An acidic side chain is comfortable in water, while a greasy one is better off buried, so a surface that mixes the two is awkward to cover. That is the problem posed by this largely helical site on zinc finger SWIM domain-containing protein 7 homolog isoform X1, from Oppia nitens.

The target sequence: MTSNCVQQLLEVLIEKIVKNDNKIADEVMENLVALFDTEMIEALELLDSDNVSKIVSNNNCRHIYQVESGEKSKTRPGRYFCLIDANYCSCDHFRKSLSDDSVLFCKHLIACKLSIAINSFKTITKTNEEMNDLWTKHILI

The starting binder, a 113-residue nanobody: QVQLQESGGGLVQAGGSLRLSCAASGNEEEIRRLGWYRQAPGKEREFVAAISQKGFAYYADSVKGRFTISRDNAKNTVYLQMNSLKPEDTAVYYCASPDYDYWGQGTQVTVSS

Predicted starting complex, target first:
Amino acid sequence: MTSNCVQQLLEVLIEKIVKNDNKIADEVMENLVALFDTEMIEALELLDSDNVSKIVSNNNCRHIYQVESGEKSKTRPGRYFCLIDANYCSCDHFRKSLSDDSVLFCKHLIACKLSIAINSFKTITKTNEEMNDLWTKHILI
Amino acid sequence: QVQLQESGGGLVQAGGSLRLSCAASGNEEEIRRLGWYRQAPGKEREFVAAISQKGFAYYADSVKGRFTISRDNAKNTVYLQMNSLKPEDTAVYYCASPDYDYWGQGTQVTVSS
């Protein structure tokens, strides 16, 4: 499976969602599940539980996406940060994939891209200093 | 704890329709995603359809276009509308909250030719 193929297919499917009043038609959902399998199901759980947030600066000039990934067996949910324009996620699975020739679409990144496409995410406002802190702690390490 | 109670199974001729219901009780997180699975004699349990609390529905290839899953969040009830039934659809159908490994007792669906 070529990484450019998967990314191009996802972009086509997202455009279909946008053109369909930001709603996922059954045929598009079927293709998303076929493309991503288990990762798609987990991404839907993140969307359904409102675990995707858009973090914006006070002046609305900067943004980053936060995904909280909690499970019943864990005492603390993980927090992961996604840069949509860079096709990047701070999770361990995505970071490990940077060392090989494949493009990994983790559940966090899929959830972020879909939350934007269906316009379904929480919005959190932070200062630029708070956003810089998130970058330093979660992206630059 | 989660309780899942299926109803609506029965005998139907090929080409006919049935509607299954699953009444769910439990905390909101554990019943957020509910689905239908089926098991024919001598076969492994297989996925049929699932639906999230926000209405994201998806289906196995074998039932696409014939089955429709829906839910009523006020009643915590999930429905499986099964149209154009085939003998191959004969199975015990289970309602499930698969993320938390909760399963109903199942309801028999038998499709005669």
């Amino acid at each position: 499976m070529t990484s450019n193929c998967v990314q191009q297919l996802l972009e086509v499917l997202i455009e279909k969602i946008v053109k369909n009043d930001n709603k996922i038609a059954d045929e598009v959902m079927e293709n998303l599940v076929a493309l991503f399998d288990t990762e798609m199901i987990e991404a839907l759980e993140l969307l359904d539980s409102d675990n995707v947030s858009k973090i914006v600066s006070n002046n609305n000039c900067r943004h980053i996406y936060q995904v909280e990934s909690g499970e019943k067996s864990k005492t603390r949910p993980g927090r992961y940060f996604c840069l949509i324009d860079a096709n990047y996620c701070s999770c361990d699975h995505f970071r490990k994939s940077l060392s090989d020739d494949s493009v990994l679409f983790c559940k966090h990144l899929i959830a972020c891209k879909l939350s934007i496409a269906i316009n379904s995410f929480k919005t959190i406002t932070k200062t630029n200093e708070e956003m810089n802190d998130l970058w330093t702690k979660h992206i630059l390490i | 704890q989660v309780q899942l109670q299926e109803s609506g199974g029965g005998l139907v001729q090929a080409g006919g329709s049935l509607r299954l219901s699953c009444a769910a009780s439990g905390n909101e997180e554990e019943i957020r995603r509910l689905g239908w699975y089926r098991q024919a004699p001598g076969k492994e349990r297989e996925f049929v359809a699932a639906i999230s609390q926000k209405g994201f529905a998806y289906y196995a290839d074998s039932v696409k276009g014939r089955f429709t899953i829906s839910r009523d969040n006020a009643k915590n009830t999930v429905y499986l509308q099964m149209n154009s039934l085939k003998p191959e659809d004969t199975a015990v159908y289970y309602c499930a909250s698969p993320d938390y490994d909760y399963w109903g007792q199942g309801t028999q669906v038998t499709v005669s030719s």

Every structure and change in binding here is predicted, not measured. Numbering runs sequentially along each chain, without an antibody scheme. Each design makes swaps in the baseline, the best binder so far. The first baseline is the starting nanobody, which has no reliable placement on the target.

What does F56W do in the binder's CDR2 loop?

Result: Predicted affinity rises sharply, and this becomes the baseline. The nanobody now has a defined position, with Trp56 against the target's Ile24, Met29, Leu44, Leu47 and Ile118. The larger ring probably fills this hydrophobic patch better than phenylalanine can.

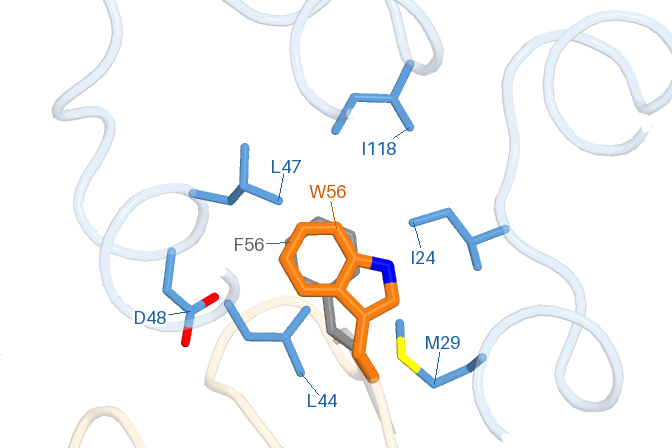
F56W near target Met29, Leu44 and Leu47, with the old side chain gray, the new one orange and target residues blue. The close-ups each come from a single predicted structure, whose polar contacts are dashed; the description keeps to bonds found in a majority of the models.

How do I31R and R33P fare together in CDR1?

Result: The modelled interface deteriorates badly, so neither is kept. In the baseline, binder Ile31 has no consistent partner, while Arg33 rests on target Ile41. With both replaced, the nanobody no longer docks convincingly.

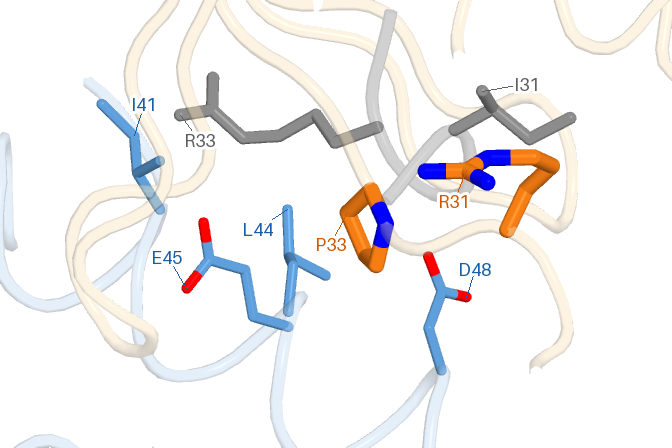
I31R and R33P beside target Ile41, Leu44, Glu45 and Asp48.

What about R33P alone?

Result: Predicted affinity falls steeply, and the baseline stands. Proline is enough to unsettle the docking in this background, perhaps by removing arginine's contact with target Ile41 or by constraining the loop.

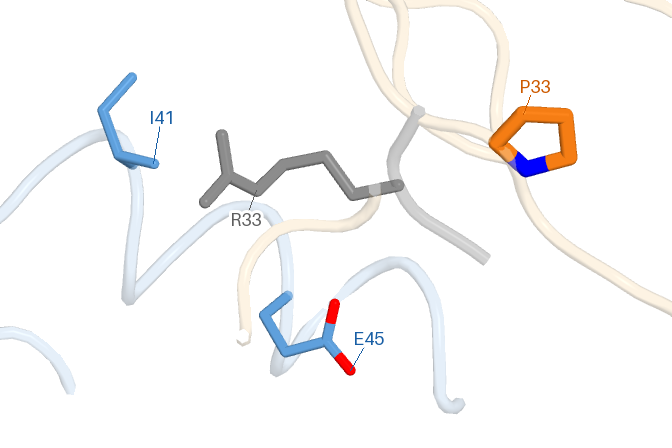
R33P laid onto the earlier design's pose, with target Ile41 and Glu45.

What happens when I31R is paired with D99R in CDR3?

Result: The modelled interface improves, and both swaps carry forward. Binder Asp99 sits near the like-charged target Glu45, whereas Arg99 forms a salt bridge with target Glu42. Binder Arg31 finds no stable partner, and Arg32 leaves target Asp48. The charge reversal is a plausible explanation, though it is not tested alone.

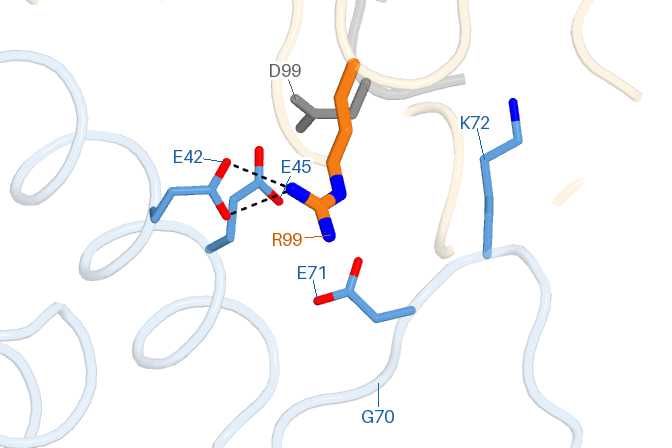
D99R with target Glu42, Glu45 and Lys72.

Where do Q53R, W56F and R99D lead?

Result: Predicted affinity falls a long way, and all three are dropped. Binder Arg53 adds a hydrogen bond to the backbone of target Asp48. However, Phe56 misses target Leu47 and Ile118, which tryptophan reaches, and Asp99 returns negative charge beside target Glu45. Both reversions may contribute.

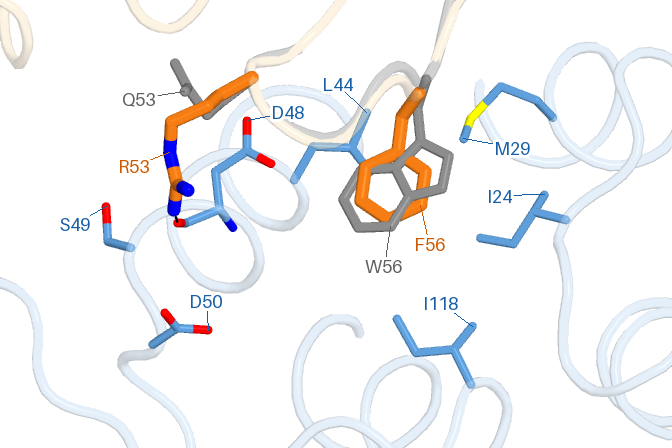
W56F and Q53R among target Ile24, Met29, Leu44, Asp48 and Ile118.

What does Q53W do by itself?

Result: The modelled interface deteriorates markedly, leaving the baseline unchanged. Binder Trp53 keeps its backbone hydrogen bond to target Asp48 and also leans on that residue. Binder Arg32 moves from target Ser49 to the Asp48 backbone, and Arg99 gains a salt bridge with target Glu45. These contacts do not explain the loss.

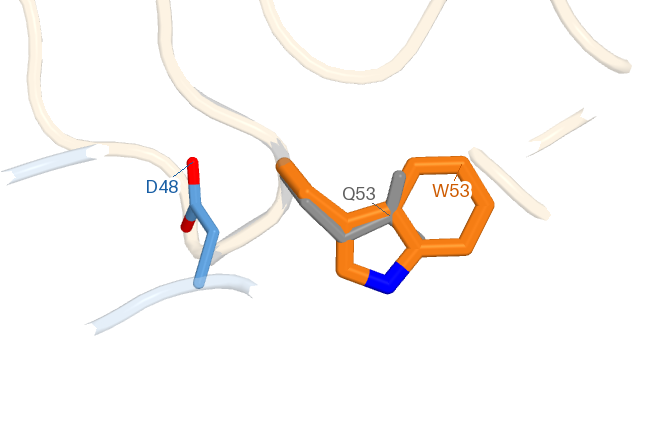
Q53W next to target Asp48.

How does the binder respond to R32F, R33K and Y58R?

Result: There is a large fall in predicted affinity, and none is retained. Binder position 32 loses target Ser49, while Lys33 keeps the salt bridge to target Glu45 without arginine's packing. In CDR2, Tyr58 covers target Val33, Ile41 and Leu44, but Arg58 touches Met29 and Ile41. Binder Lys54 also loses its hydrogen bond to target Leu47. Poorer packing may outweigh a new bridge from Arg99 to target Glu45.

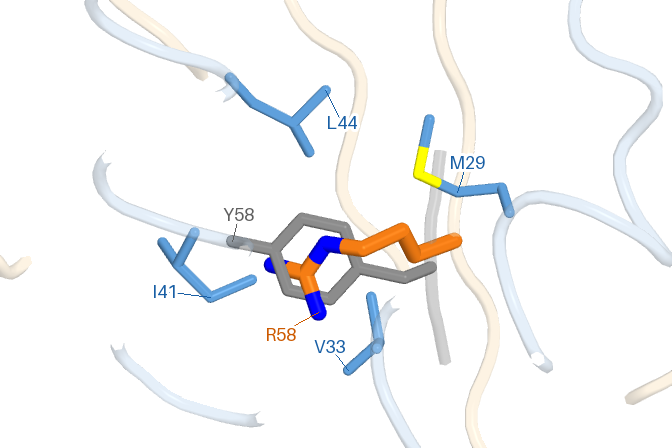
Y58R with target Met29, Val33, Ile41 and Leu44.

What comes of R32S, S52T and R99K?

Result: Predicted affinity holds about level, so the baseline stays. Binder Lys99 bridges to target Glu45 instead of Glu42, and Thr52 keeps the hydrogen bond to target Asp48 while reaching Leu44. Binder Trp56 trades target Ile24 for Asp48, and contacts with target Ser49 and Lys72 disappear. Gains and losses seem to cancel.

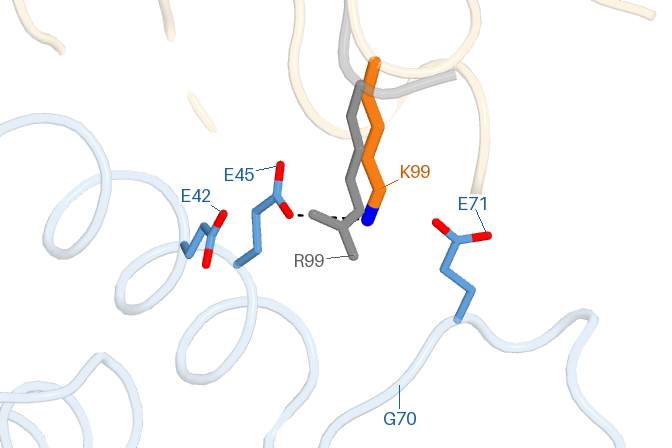
R99K near target Glu42 and Glu45.

What is the effect of Y58F?

Result: The modelled interface deteriorates severely, and the swap is set aside. Only a hydroxyl is removed from the ring lying on target Val33, Ile41 and Leu44, yet the nanobody's placement becomes uncertain. Tyr58 shows no hydrogen bond to the target, so the cause is unclear.

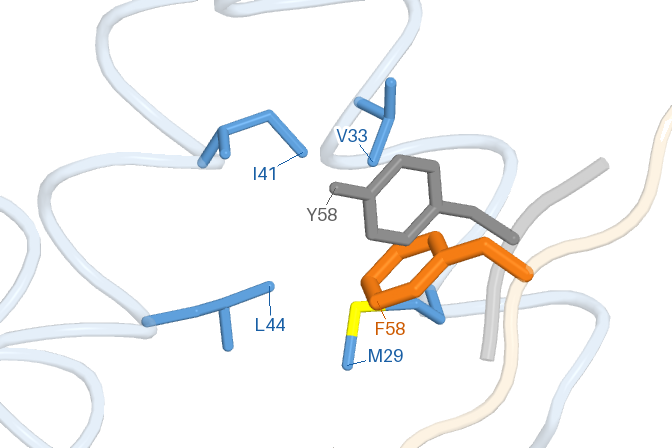
Y58F beside target Val33, Ile41 and Leu44.

And if Q53W and Y58F are combined?

Result: Predicted affinity falls heavily, and the pair is discarded. The baseline's contacts with target Asp48 and the hydrophobic surface around Ile41 give way to an unreliable docking. Neither swap rescues the other.

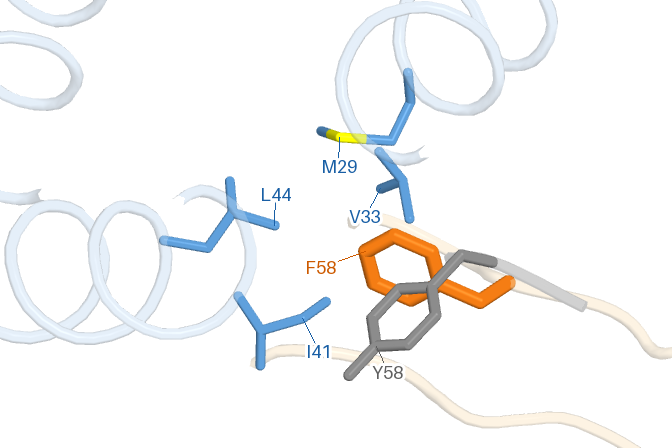
Y58F, one swap of the pair, with target Met29, Val33, Ile41 and Leu44.

And if R33P and Q53W are combined?

Result: Predicted affinity rises, making this the baseline, although each swap has done badly alone. Binder Pro33 gives up target Ile41 and the Glu45 salt bridge but still touches Glu45, while Trp53 lies against target Asp48. Binder Arg31 now bonds to the Asp48 backbone and bridges to target Asp50, and Arg99 adds packing on target Glu42. Some contacts go, including that of Tyr58 with target Leu44. The pair may reposition CDR1 so that Arg31 can engage.

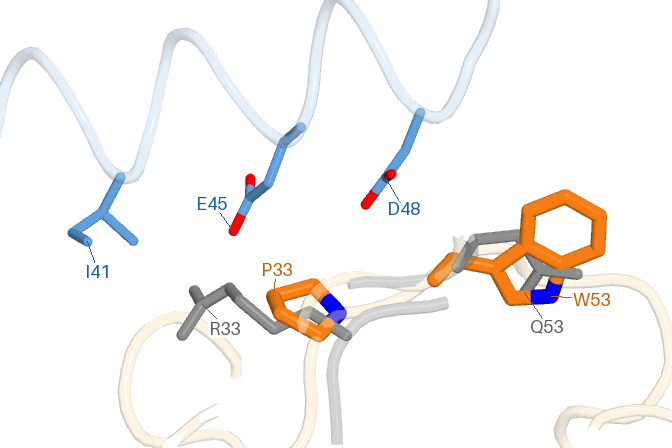
R33P and Q53W with target Ile41, Glu45 and Asp48.

What follows from W56F with A57T?

Result: The modelled interface deteriorates drastically, and the baseline holds. Binder Ala57 only grazes target Asp26 and Met29, whereas Trp56 spans the hydrophobic patch. After the swaps, no dependable binding position remains. This fits a need for the larger ring, though threonine may share the blame.

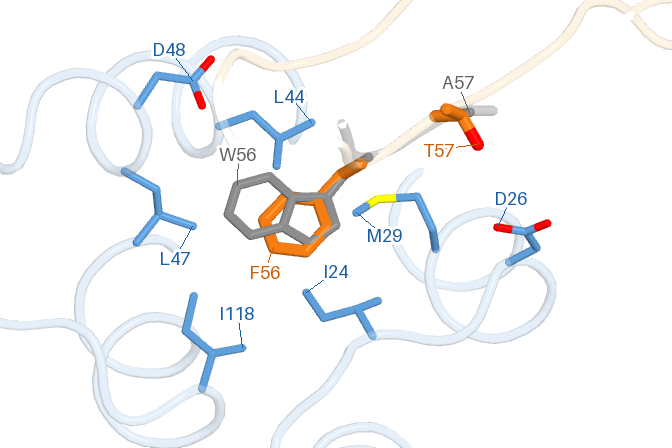
W56F and A57T near target Asp26, Met29, Leu44 and Leu47.

How do R31Y, K54Q and Y100W play out?

Result: Predicted affinity falls sharply, so none carries forward. Binder Arg31 and Lys54 both bridge to target Asp50, and Tyr100 hydrogen-bonds to target Glu45. The variant cannot be placed with confidence, plausibly in part because neutral residues cannot replace those salt bridges.

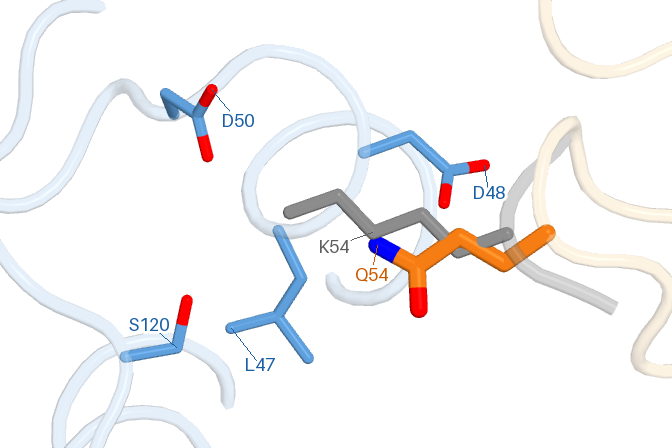
K54Q beside target Leu47, Asp48 and Asp50.

What do Y58F, P98L and Y100G do together?

Result: The modelled interface improves, and all three join the baseline. Binder position 58 shifts from target Met29, Val33 and Ile41 to Val33 and Leu44. Leu98 takes up target Ile41, where Pro98 has no lasting contact. Gly100 lets go of target Glu45, which binder Arg32 now bridges. Binder Pro33 gains packing, though hydrogen bonds to target Leu47 and Asp48 are lost. Sharing the hydrophobic surface with Leu98 may be what makes Phe58 acceptable here.

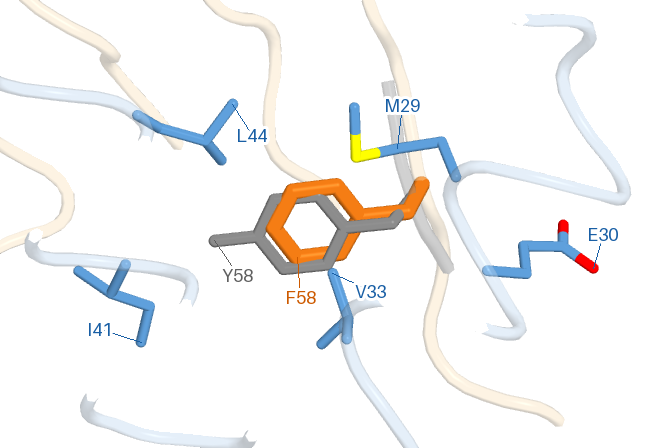
Y58F among target Met29, Glu30, Val33, Ile41 and Leu44.

What about W53Y with K54H?

Result: A steep fall in predicted affinity leaves the baseline in place. Binder Tyr53 meets target Asp48 much as tryptophan does. His54 hydrogen-bonds to Asp48 but loses lysine's salt bridge with target Asp50, a likely cost of a mostly neutral side chain.

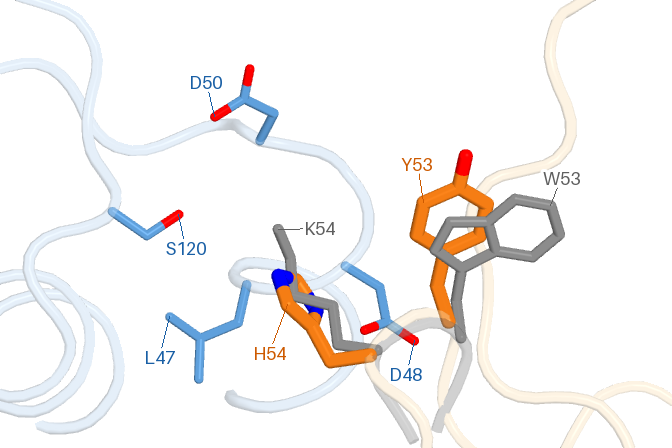
K54H and W53Y with target Leu47, Asp48 and Asp50.

How does W53Y fare with R31Y?

Result: The modelled interface deteriorates greatly, and both are dropped. Binder Tyr53 again holds target Asp48, but Tyr31 loses target Asp50, and the bridges from binder Arg32 and Arg99 vanish too. New contacts with target Glu30 and Asp48 apparently cannot compensate. Since W53Y appears in this design and the previous one, it could also be costly.

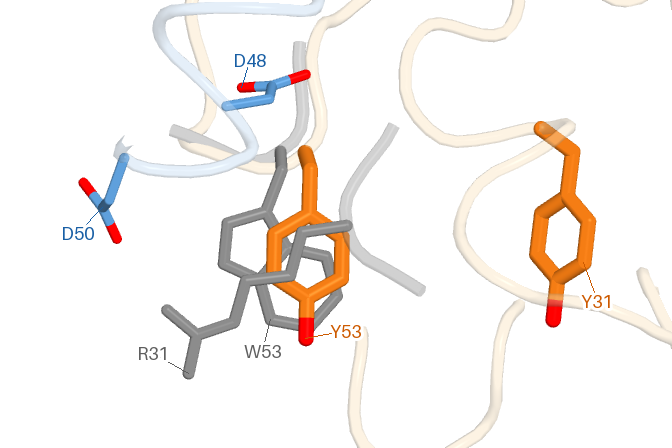
W53Y and R31Y next to target Asp48 and Asp50.

What does F58Q change?

Result: Predicted affinity falls far below the baseline, so Phe58 stays. Its ring covers target Val33 and Leu44, whereas glutamine touches only Met29. A flexible, polar side chain probably suits this greasy surface poorly.

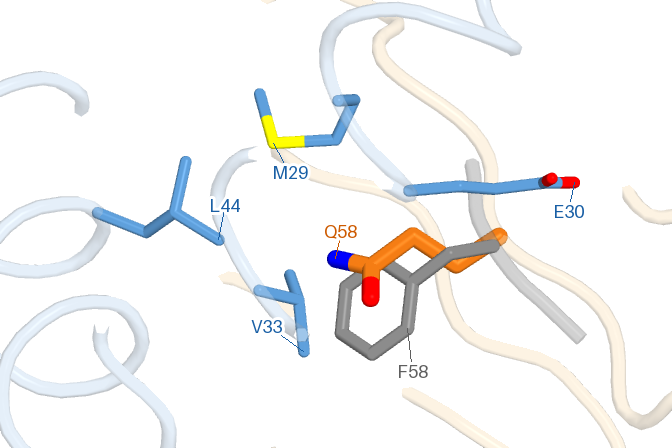
F58Q near target Met29, Val33 and Leu44.

The best design overall carries I31R, R33P, Q53W, F56W, Y58F, P98L, D99R and Y100G. Its interface is confidently modelled, and its predicted affinity is far above that of the start.

Its sequence: QVQLQESGGGLVQAGGSLRLSCAASGNEEERRPLGWYRQAPGKEREFVAAISWKGWAFYADSVKGRFTISRDNAKNTVYLQMNSLKPEDTAVYYCASLRGDYWGQGTQVTVSS

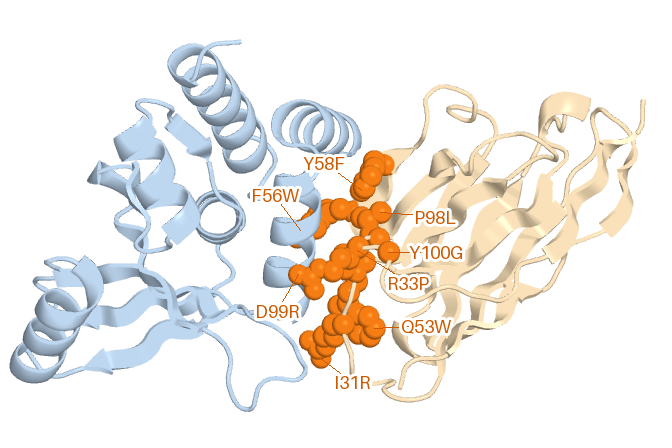
The final complex, with the target pale blue, the binder pale orange and side chains that differ from the start as orange spheres.

For this target, the predictions favor a hydrophobic center ringed by positive charge. Binder Trp56 has the clearest support, covering the patch around target Met29, Leu44 and Leu47. Beside it, they favor an aromatic ring at binder position 58, over target Val33 and Leu44, with Leu98 on target Ile41. Around the edge, binder Arg31 and Lys54 pair with target Asp50, Arg32 with target Glu45, Arg99 with target Glu42 despite the target's nearby Lys107, and framework Lys64 with target Glu30.

Some choices are favored only in company: binder Pro33 with Trp53, both ending up against target Asp48, and Phe58 alongside Leu98 and Gly100. The predictions argue against introducing Pro33, Trp53 or Phe58 singly. They also disfavor designs that shrink the ring at binder position 56, put glutamine or arginine at 58, place an acid at 99, or remove the positive charges facing target Asp50.